Side-chain variants of a minibinder against a cytoplasmic protein

The target is a cytoplasmic protein with the sequence: MQTFLPHASFAASAAVLDPRRLGKQRVEALQVLRAITVPDYGWRHHPAAKMWRGYVPALTAYSLAVTDAWIEAGYADTVRPQLLAFAPEVDGVAQADLELPPWIGDEAVHRSHRSNLVRKDPEFYGPLFPEVPPDLPYVWPPATR

The starting binder is: SSEERYAMMAAVVEEGRQDFEEEMRNIEADFERRLAAGEEGARQILEADQRMARDEFRAFVAMVMQQVRDYEASQ

Predicted structure:
Amino acid sequence: MQTFLPHASFAASAAVLDPRRLGKQRVEALQVLRAITVPDYGWRHHPAAKMWRGYVPALTAYSLAVTDAWIEAGYADTVRPQLLAFAPEVDGVAQADLELPPWIGDEAVHRSHRSNLVRKDPEFYGPLFPEVPPDLPYVWPPATR
Amino acid sequence: SSEERYAMMAAVVEEGRQDFEEEMRNIEADFERRLAAGEEGARQILEADQRMARDEFRAFVAMVMQQVRDYEASQ
Repeated sequence: MQTFLPHASFAASAAVLDPRRLGKQRVEALQVLRAITVPDYGWRHHPAAKMWRGYVPALTAYSLAVTDAWIEAGYADTVRPQLLAFAPEVDGVAQADLELPPWIGDEAVHRSHRSNLVRKDPEFYGPLFPEVPPDLPYVWPPATR
Repeated sequence: SSEERYAMMAAVVEEGRQDFEEEMRNIEADFERRLAAGEEGARQILEADQRMARDEFRAFVAMVMQQVRDYEASQ
């Protein structure tokens, strides 16, 4: 379970993700949103949930960015209303106007995500990230809230 | 275009299955580390983590399959 952010910008990240990642990220972002809002959710201690704890509006905005890129690529979607319900106020709000987790913009984090994408699909991501080795571990920032 | 959309949803499910198998391997490796460290309750953590990973994968597949049904109903 991961929220892929090869870049600090949600829109830029969504723009470079392959269709399988976009499709999967919509669903996984919903799982992370549940993990940080539902007290008994089994994945509440997962590193991906810890990274976003206390940042529901930001994670919602990320989830809308990947979902909108999936729709723009021509694929069907029925999860956008469920995502938006976590923070309806973020629809149409620029990322610069959101309160973001402090690890957004940390190159160590974003580079580790690019590395994992190259590992998952070297033909698609190799040309996009040619200087990134495919074997870096994920960097998992701790919860800050 | 319908065939391409169906093929893409199947690819999304397969990607989720591969990630689930990797998570199960990580849970087992973590169990082995806990045993080697002499931690109490390592088996209970293993079984809880495996049950949780299976439940989340089932929920993931169910959500994708519901999207397929909703799309078909809209045609």

All structures and binding effects described here are computed estimates that have yet to be confirmed by experiment.

(1) The starting binder is the first reference. E15Y replaces its Glu15, which forms salt bridges with target Arg21 and Lys120, and F60H replaces its Phe60, which rests against target Lys24 and Val27. Given both mutations, the binder is predicted to bind far worse, and no reliable bound arrangement emerges. Lost charge pairing and a smaller, more polar ring are both plausible causes, but their effects cannot be separated.

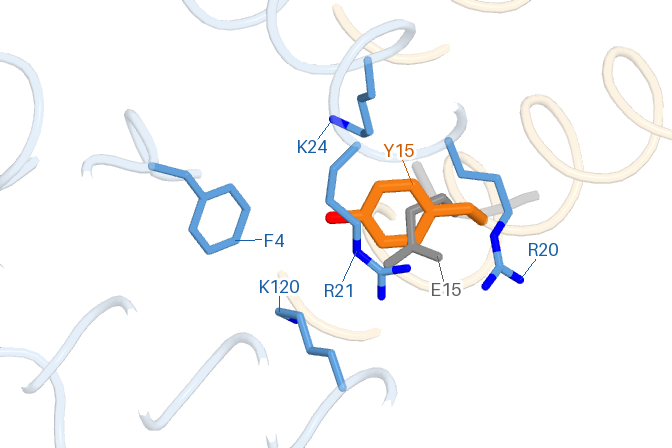
E15Y with target Phe4, Arg20, Arg21, Lys24 and Lys120; in the close-ups the old side chain is gray, the new one orange and target residues blue. Only one of the repeated predictions is pictured each time, with dashes for its possible hydrogen bonds; the text counts only contacts that most of the models share.

(2) D19P puts proline into the binder's first helix, where Asp19 pairs with target Lys24 and Lys120 and lies near the like charge of Glu28. The prediction is severely impaired binding, with no dependable placement on the target. Proline lacks both the charge and the backbone amide hydrogen, so it probably disturbs the helix as well as removing the salt bridges.

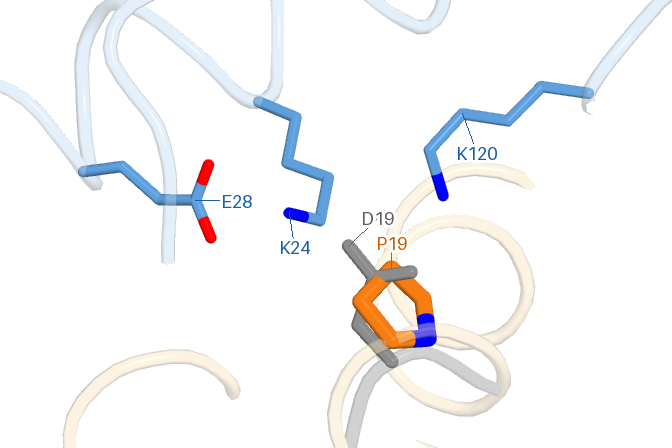
D19P laid onto the reference pose, with target Lys24, Glu28 and Lys120.

(3) M8L alters binder Met8, which nestles among target Pro19, Arg20, Trp70 and Tyr75, while F60E replaces the ring lying on target Lys24 and Val27. If both mutations are made, the binder is expected to bind much worse. The complex is too uncertain for contacts to be assigned. Burying a carboxylate against valine is a likely penalty, although the leucine may also contribute.

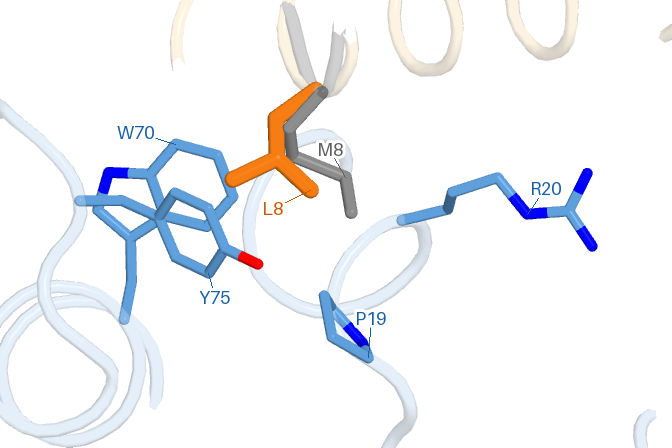
M8L laid onto the reference pose, with target Pro19, Arg20, Trp70 and Tyr75.

(4) G16I adds a branched side chain to the binder's first helix, where Gly16 only grazes target Lys24. With G16I, the modelled binder appears to bind less tightly. Ile16 does reach Lys24, but binder Phe60 exchanges that lysine for target Gln31, and binder Glu56 loses its backbone hydrogen bond to Gln31. The added bulk may displace a neighbor that made better use of the space.

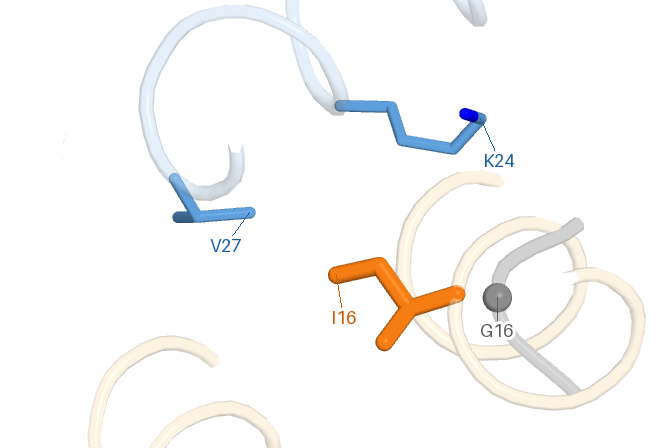
G16I beside target Lys24 and Val27.

(5) R43L and A59V change two residues of the binder's second helix, neither in sustained contact with the target. This variant is predicted to bind more avidly and becomes the reference, carrying both mutations forward. Binder Val59 now meets target Trp43 and binder Val64 meets target Val27, although the backbone hydrogen bond from binder Glu56 is lost. The extra nonpolar contact is a reasonable explanation. Binder Leu43 still makes no lasting contact, but an indirect contribution cannot be excluded.

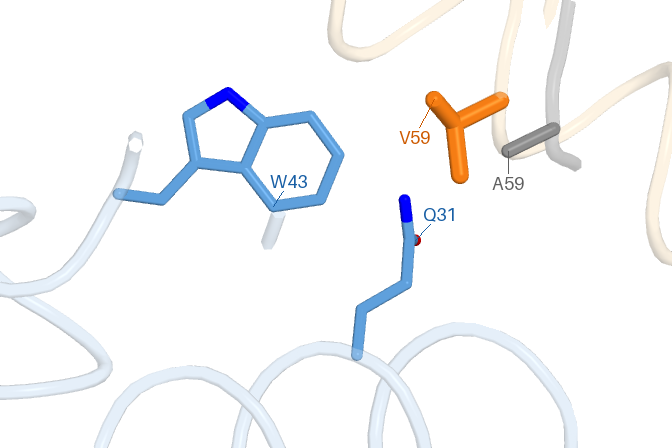
A59V with target Gln31 and Trp43.

(6) V12E introduces a charge at binder Val12, a first-helix residue seated against target Gly23, Lys24 and Trp70. The binder bearing V12E is predicted to adhere far less well than the reference, and it finds no well-defined position. A site formed partly by glycine and tryptophan probably suits a compact hydrocarbon, whereas the longer glutamate would have to shed water to enter.

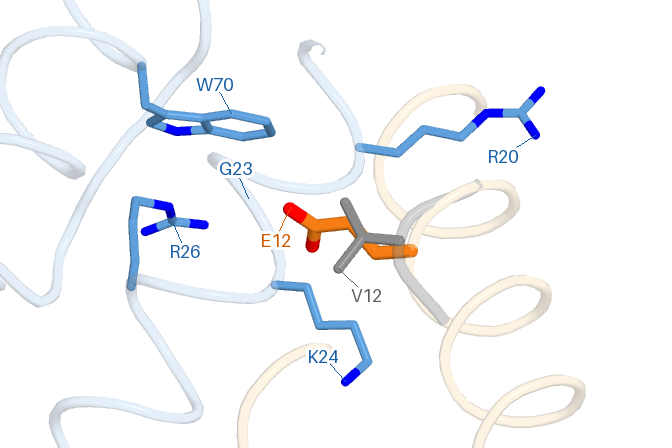
V12E laid onto the reference pose, with target Arg20, Gly23, Lys24, Arg26 and Trp70.

(7) F60S removes the ring of binder Phe60, which in the present reference spans target Lys24, Val27 and Glu28. Given this mutation, the binder is expected to bind far worse. Ser60 scarcely reaches target Val27 and Gln31, and binder Val64 also parts from Val27. Position 60 changes alone here, and the result suggests that broad nonpolar coverage of this target helix is central to the interface.

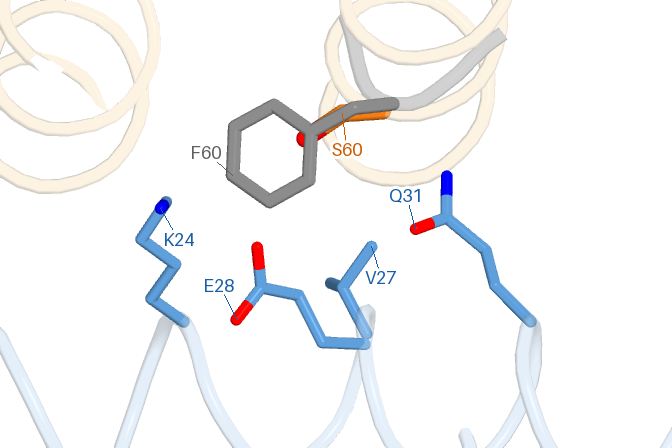
F60S with target Lys24, Val27, Glu28 and Gln31.

(8) E22Y replaces Glu22 in the binder's first helix, a salt-bridge partner of target Arg119 and Lys120. The computed result is essentially unaltered binding, and the reference keeps its glutamate. Tyr22 lies against Arg119. This contact may make up for the lost ion pairs, or those pairs may be worth little in competition with water.

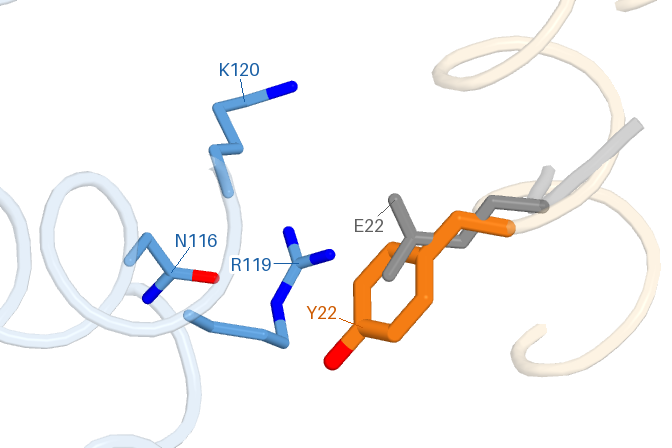
E22Y with target Asn116, Arg119 and Lys120.

(9) A11Y enlarges binder Ala11, whose methyl group touches target Arg20. If A11Y is made, the binder is predicted to bind worse. Tyr11 keeps the same partner, and binder Glu15 also comes to rest on Arg20. The contacts therefore do not explain the decline.

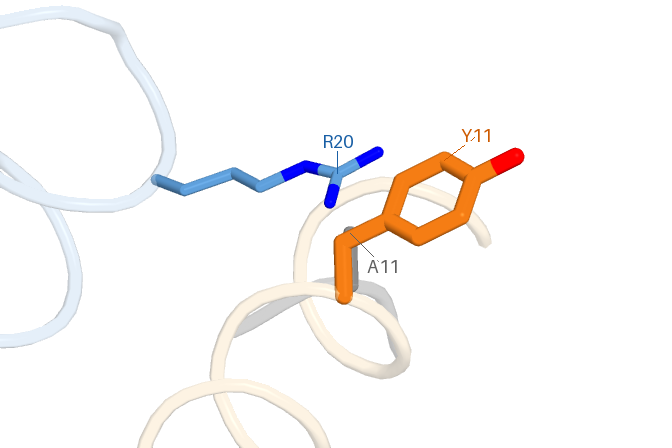
A11Y beside target Arg20.

(10) M63Y and Y71F both fall in the binder's second helix, where Met63 covers target Val27, Leu30 and Gln31, and binder Tyr71 touches target Ala76. With this pair, the binder appears in the prediction to bind less tightly. Both new residues keep those partners, and Tyr63 adds a hydrogen bond to target Arg34. Binder Glu56 regains its backbone hydrogen bond, but binder Val64 and Glu22 lose target Val27 and Arg119, respectively. A rigid ring may fit less well than flexible methionine, though the missing hydroxyl at position 71 could also matter.

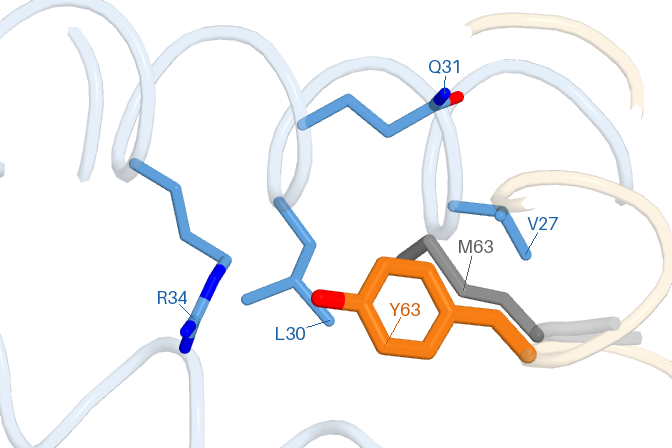
M63Y with target Val27, Leu30, Gln31 and Arg34.

(11) M63R changes only the binder methionine that covers target Val27, Leu30 and Gln31. The variant is expected to bind less avidly than the reference. Arg63 forms a hydrogen bond with target Tyr41, but gives up Leu30 and approaches the positive charge of target Arg34. Binder Glu22 again loses its bridge to target Arg119. Repulsion and poorer nonpolar packing probably outweigh the new hydrogen bond.

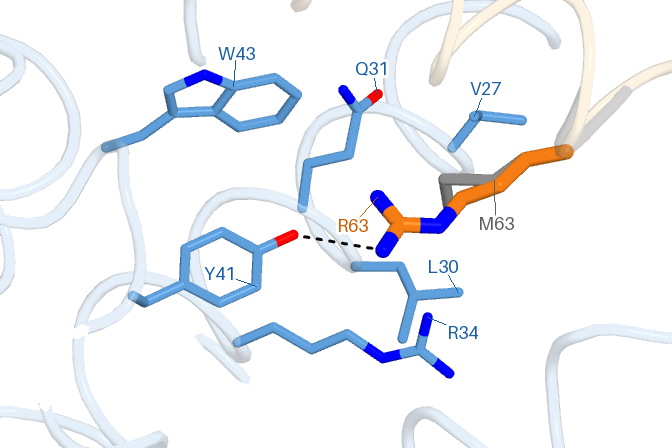
M63R with target Val27, Leu30, Gln31, Arg34, Tyr41 and Trp43.

(12) This design combines M8L, at the site lined by target Pro19, Arg20, Trp70 and Tyr75, with E56G. Binder Glu56 leans on target Trp43 and hydrogen-bonds to the backbone of target Met1. The binder bearing both is predicted to hold the target less well than the reference. Leu8 retains the methionine's partners, while Gly56 offers only a backbone hydrogen bond to target Gln31. Binder Glu23 and Met52 gain target His46, but binder Val12 and Val59 lose target Trp70 and Trp43, respectively. Looser packing around either tryptophan could be responsible, so neither mutation can be singled out.

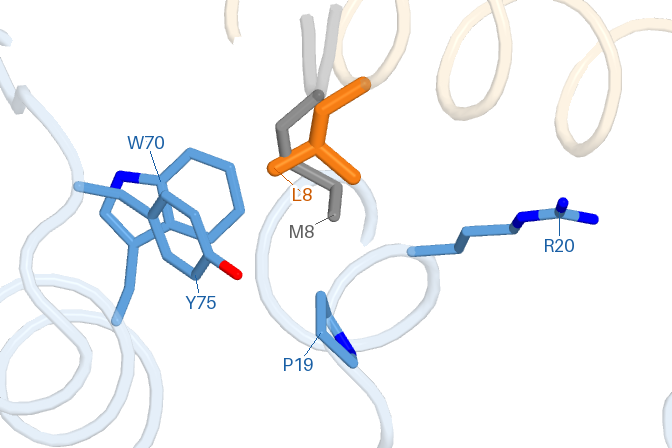
M8L with target Pro19, Arg20, Trp70 and Tyr75.

(13) A11G removes the binder methyl group facing target Arg20, and D19N neutralizes the aspartate paired with target Lys24 and Lys120. If the binder is given both, weaker binding is predicted. Gly11 hardly meets Arg20, and Asn19 only brushes target Met1, Glu28 and Lys120. New hydrogen bonds elsewhere, to target His46 and Gln31, apparently do not compensate. The lost salt bridges are a likely cause, but glycine also reduces packing and tends to destabilize helices.

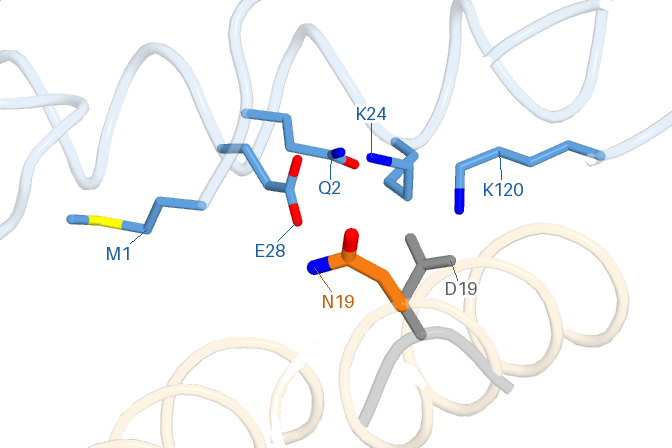
D19N with target Met1, Gln2, Lys24, Glu28 and Lys120.

(14) E56I places a branched hydrocarbon where binder Glu56 contacts target Trp43 and the backbone of Met1. The computed outcome is improved binding, and E56I joins R43L and A59V in the reference. Ile56 fits against target Met1, Trp43 and His46 and makes a backbone hydrogen bond to Gln31. Binder Met52 also reaches His46. This region seems to reward nonpolar bulk, which covers the tryptophan without the cost of desolvating a charge.

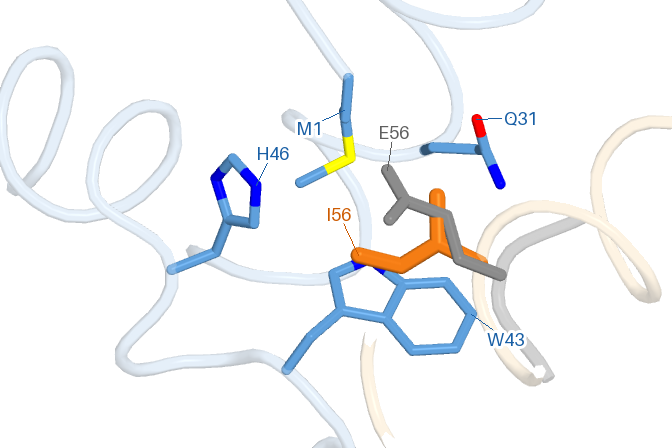
E56I with target Met1, Gln31, Trp43 and His46.

(15) D19W and D70F exchange two binder aspartates for aromatic residues. Asp19 bridges to target Lys24 and Lys120, while Asp70, late in the binder's second helix, touches target Thr78. If both are made, the binder is expected to bind far worse, and no trustworthy model of the complex results. The effects are inseparable, but the result agrees with the earlier designs that remove the negative charge at position 19.

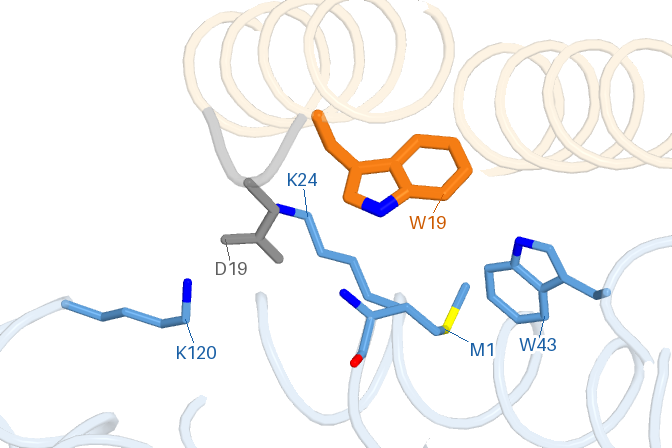
D19W with target Met1, Lys24, Trp43 and Lys120.

(16) F60D substitutes a short acid for the binder ring covering target Lys24, Val27 and Glu28. With F60D, the modelled binder appears to bind much less tightly. It adopts a different pose, in which Asp60 forms a salt bridge with target Lys24. As with serine, the loss of nonpolar surface is the probable cause, and an ion pair seems a poor substitute for it.

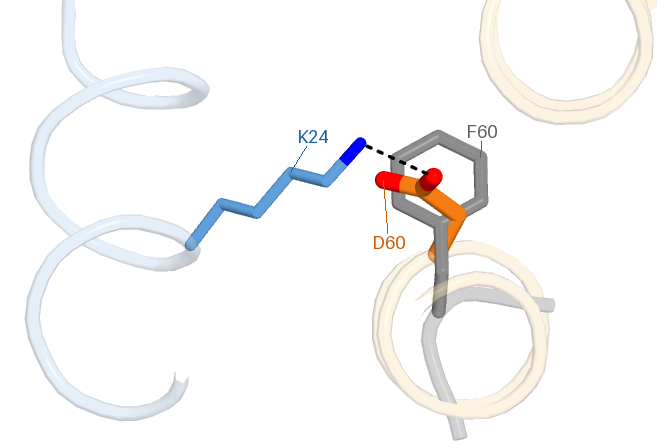
F60D with target Lys24, showing the reference binder laid onto the variant's pose.

(17) E22D shortens the binder acid that pairs with target Arg119 and Lys120. The variant is predicted to bind about as well as the reference and is not carried forward. Asp22 loses the salt bridges and makes only glancing contact with Lys120. Taken with E22Y, this suggests that these bridges add little net stability.

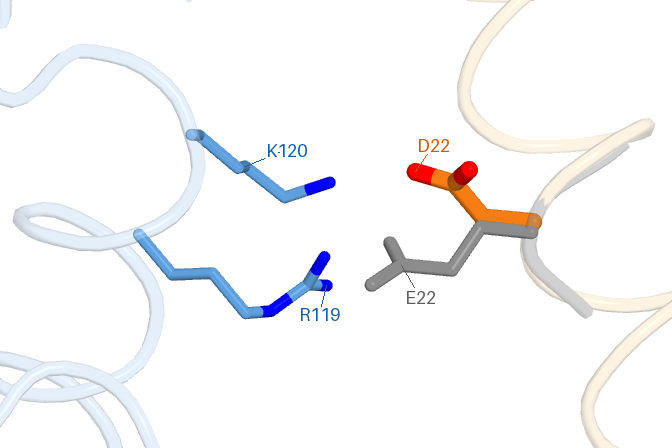
E22D with target Arg119 and Lys120.

(18) I56T puts a smaller, hydroxyl-bearing residue in place of binder Ile56, which sits against target Met1, Trp43 and His46. The binder bearing I56T is predicted to adhere far less well than the reference. Thr56 keeps Met1, Trp43 and the backbone bond to target Gln31, and adds a hydrogen bond to Trp43. It no longer reaches His46, however, and binder Glu15 stops packing against target Arg20. A preference for nonpolar bulk fits the direction of the change, though these modest differences hardly account for its size.

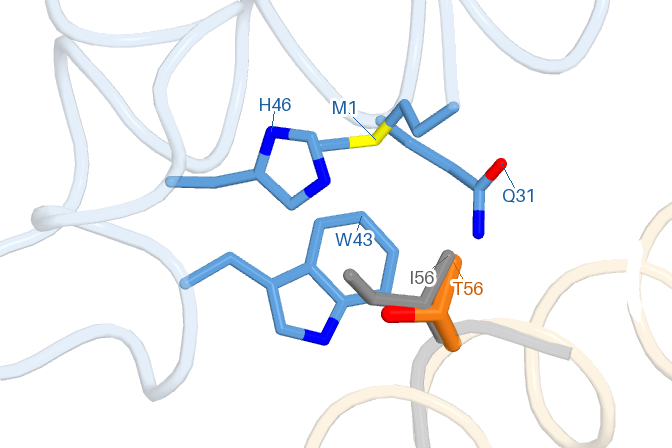
I56T with target Met1, Gln31, Trp43 and His46.

(19) R5Y changes Arg5, near the start of the binder's first helix, which in the reference only skims target Gly74 and Ala76. Given R5Y, the binder is expected to bind better, and the mutation is kept. Tyr5 settles against Ala76. Its ring probably offers this target loop a firmer nonpolar surface than the flexible, charged arginine does.

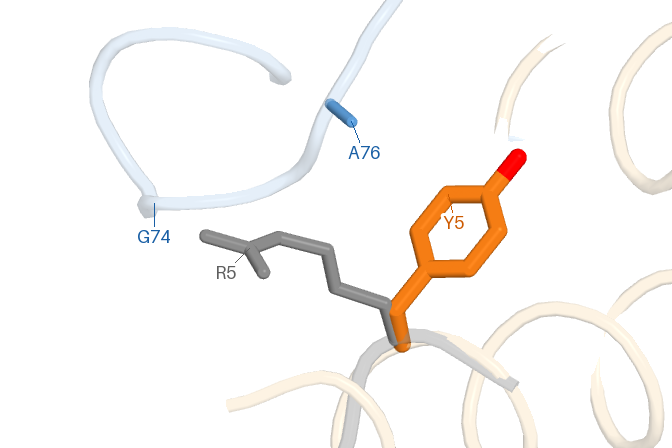
R5Y with target Gly74 and Ala76.

The best design overall carries R5Y, R43L, E56I and A59V, and is predicted to bind far better than the starting binder, with a confidently modelled interface.

Its sequence is: SSEEYYAMMAAVVEEGRQDFEEEMRNIEADFERRLAAGEEGALQILEADQRMARDIFRVFVAMVMQQVRDYEASQ

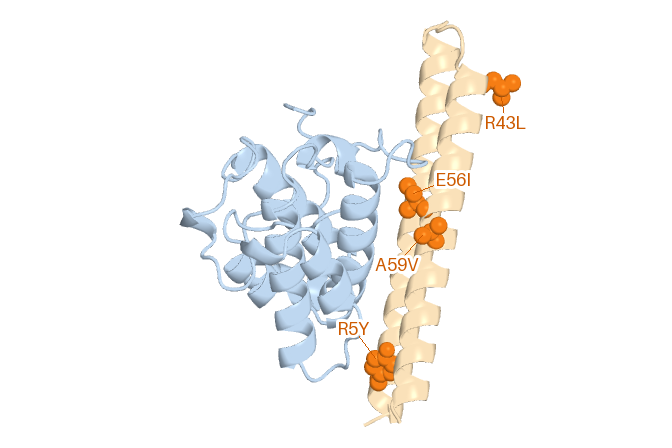
The whole final complex, with the target pale blue, the binder pale orange and the side chains that differ from the start as orange spheres.

The predictions favor a binder with a closely fitted nonpolar center. Binder position 60 calls for a large hydrophobic residue such as phenylalanine over target Lys24, Val27 and Glu28. A compact valine suits position 12, against target Gly23 and Trp70, and methionine suits position 63, over target Val27 and Leu30. Binder Met8 fills the site beside target Pro19 and Tyr75, although no design tests it alone.

The target's loops favor further nonpolar contact, with binder Ile56 against target Met1 and Trp43, and binder Tyr5 against target Ala76. Binder Val59 probably helps to cover Trp43, though its effect is not separated from that of R43L. Facing the basic patch of target Arg20, Arg21, Lys24 and Lys120, the predictions favor retaining binder Asp19 and Glu15, on evidence that comes from paired mutations and a proline substitution. Binder position 22 is more tolerant, accepting tyrosine or aspartate.

The changes to avoid, according to the predictions, are charge at binder position 12, small or polar residues at 56 and 60, positive charge near target Arg34, proline at position 19, and bulky replacements for binder Ala11 and Gly16. An added hydrogen bond or salt bridge is not enough to improve predicted binding in the designs where it comes at the expense of nonpolar fit.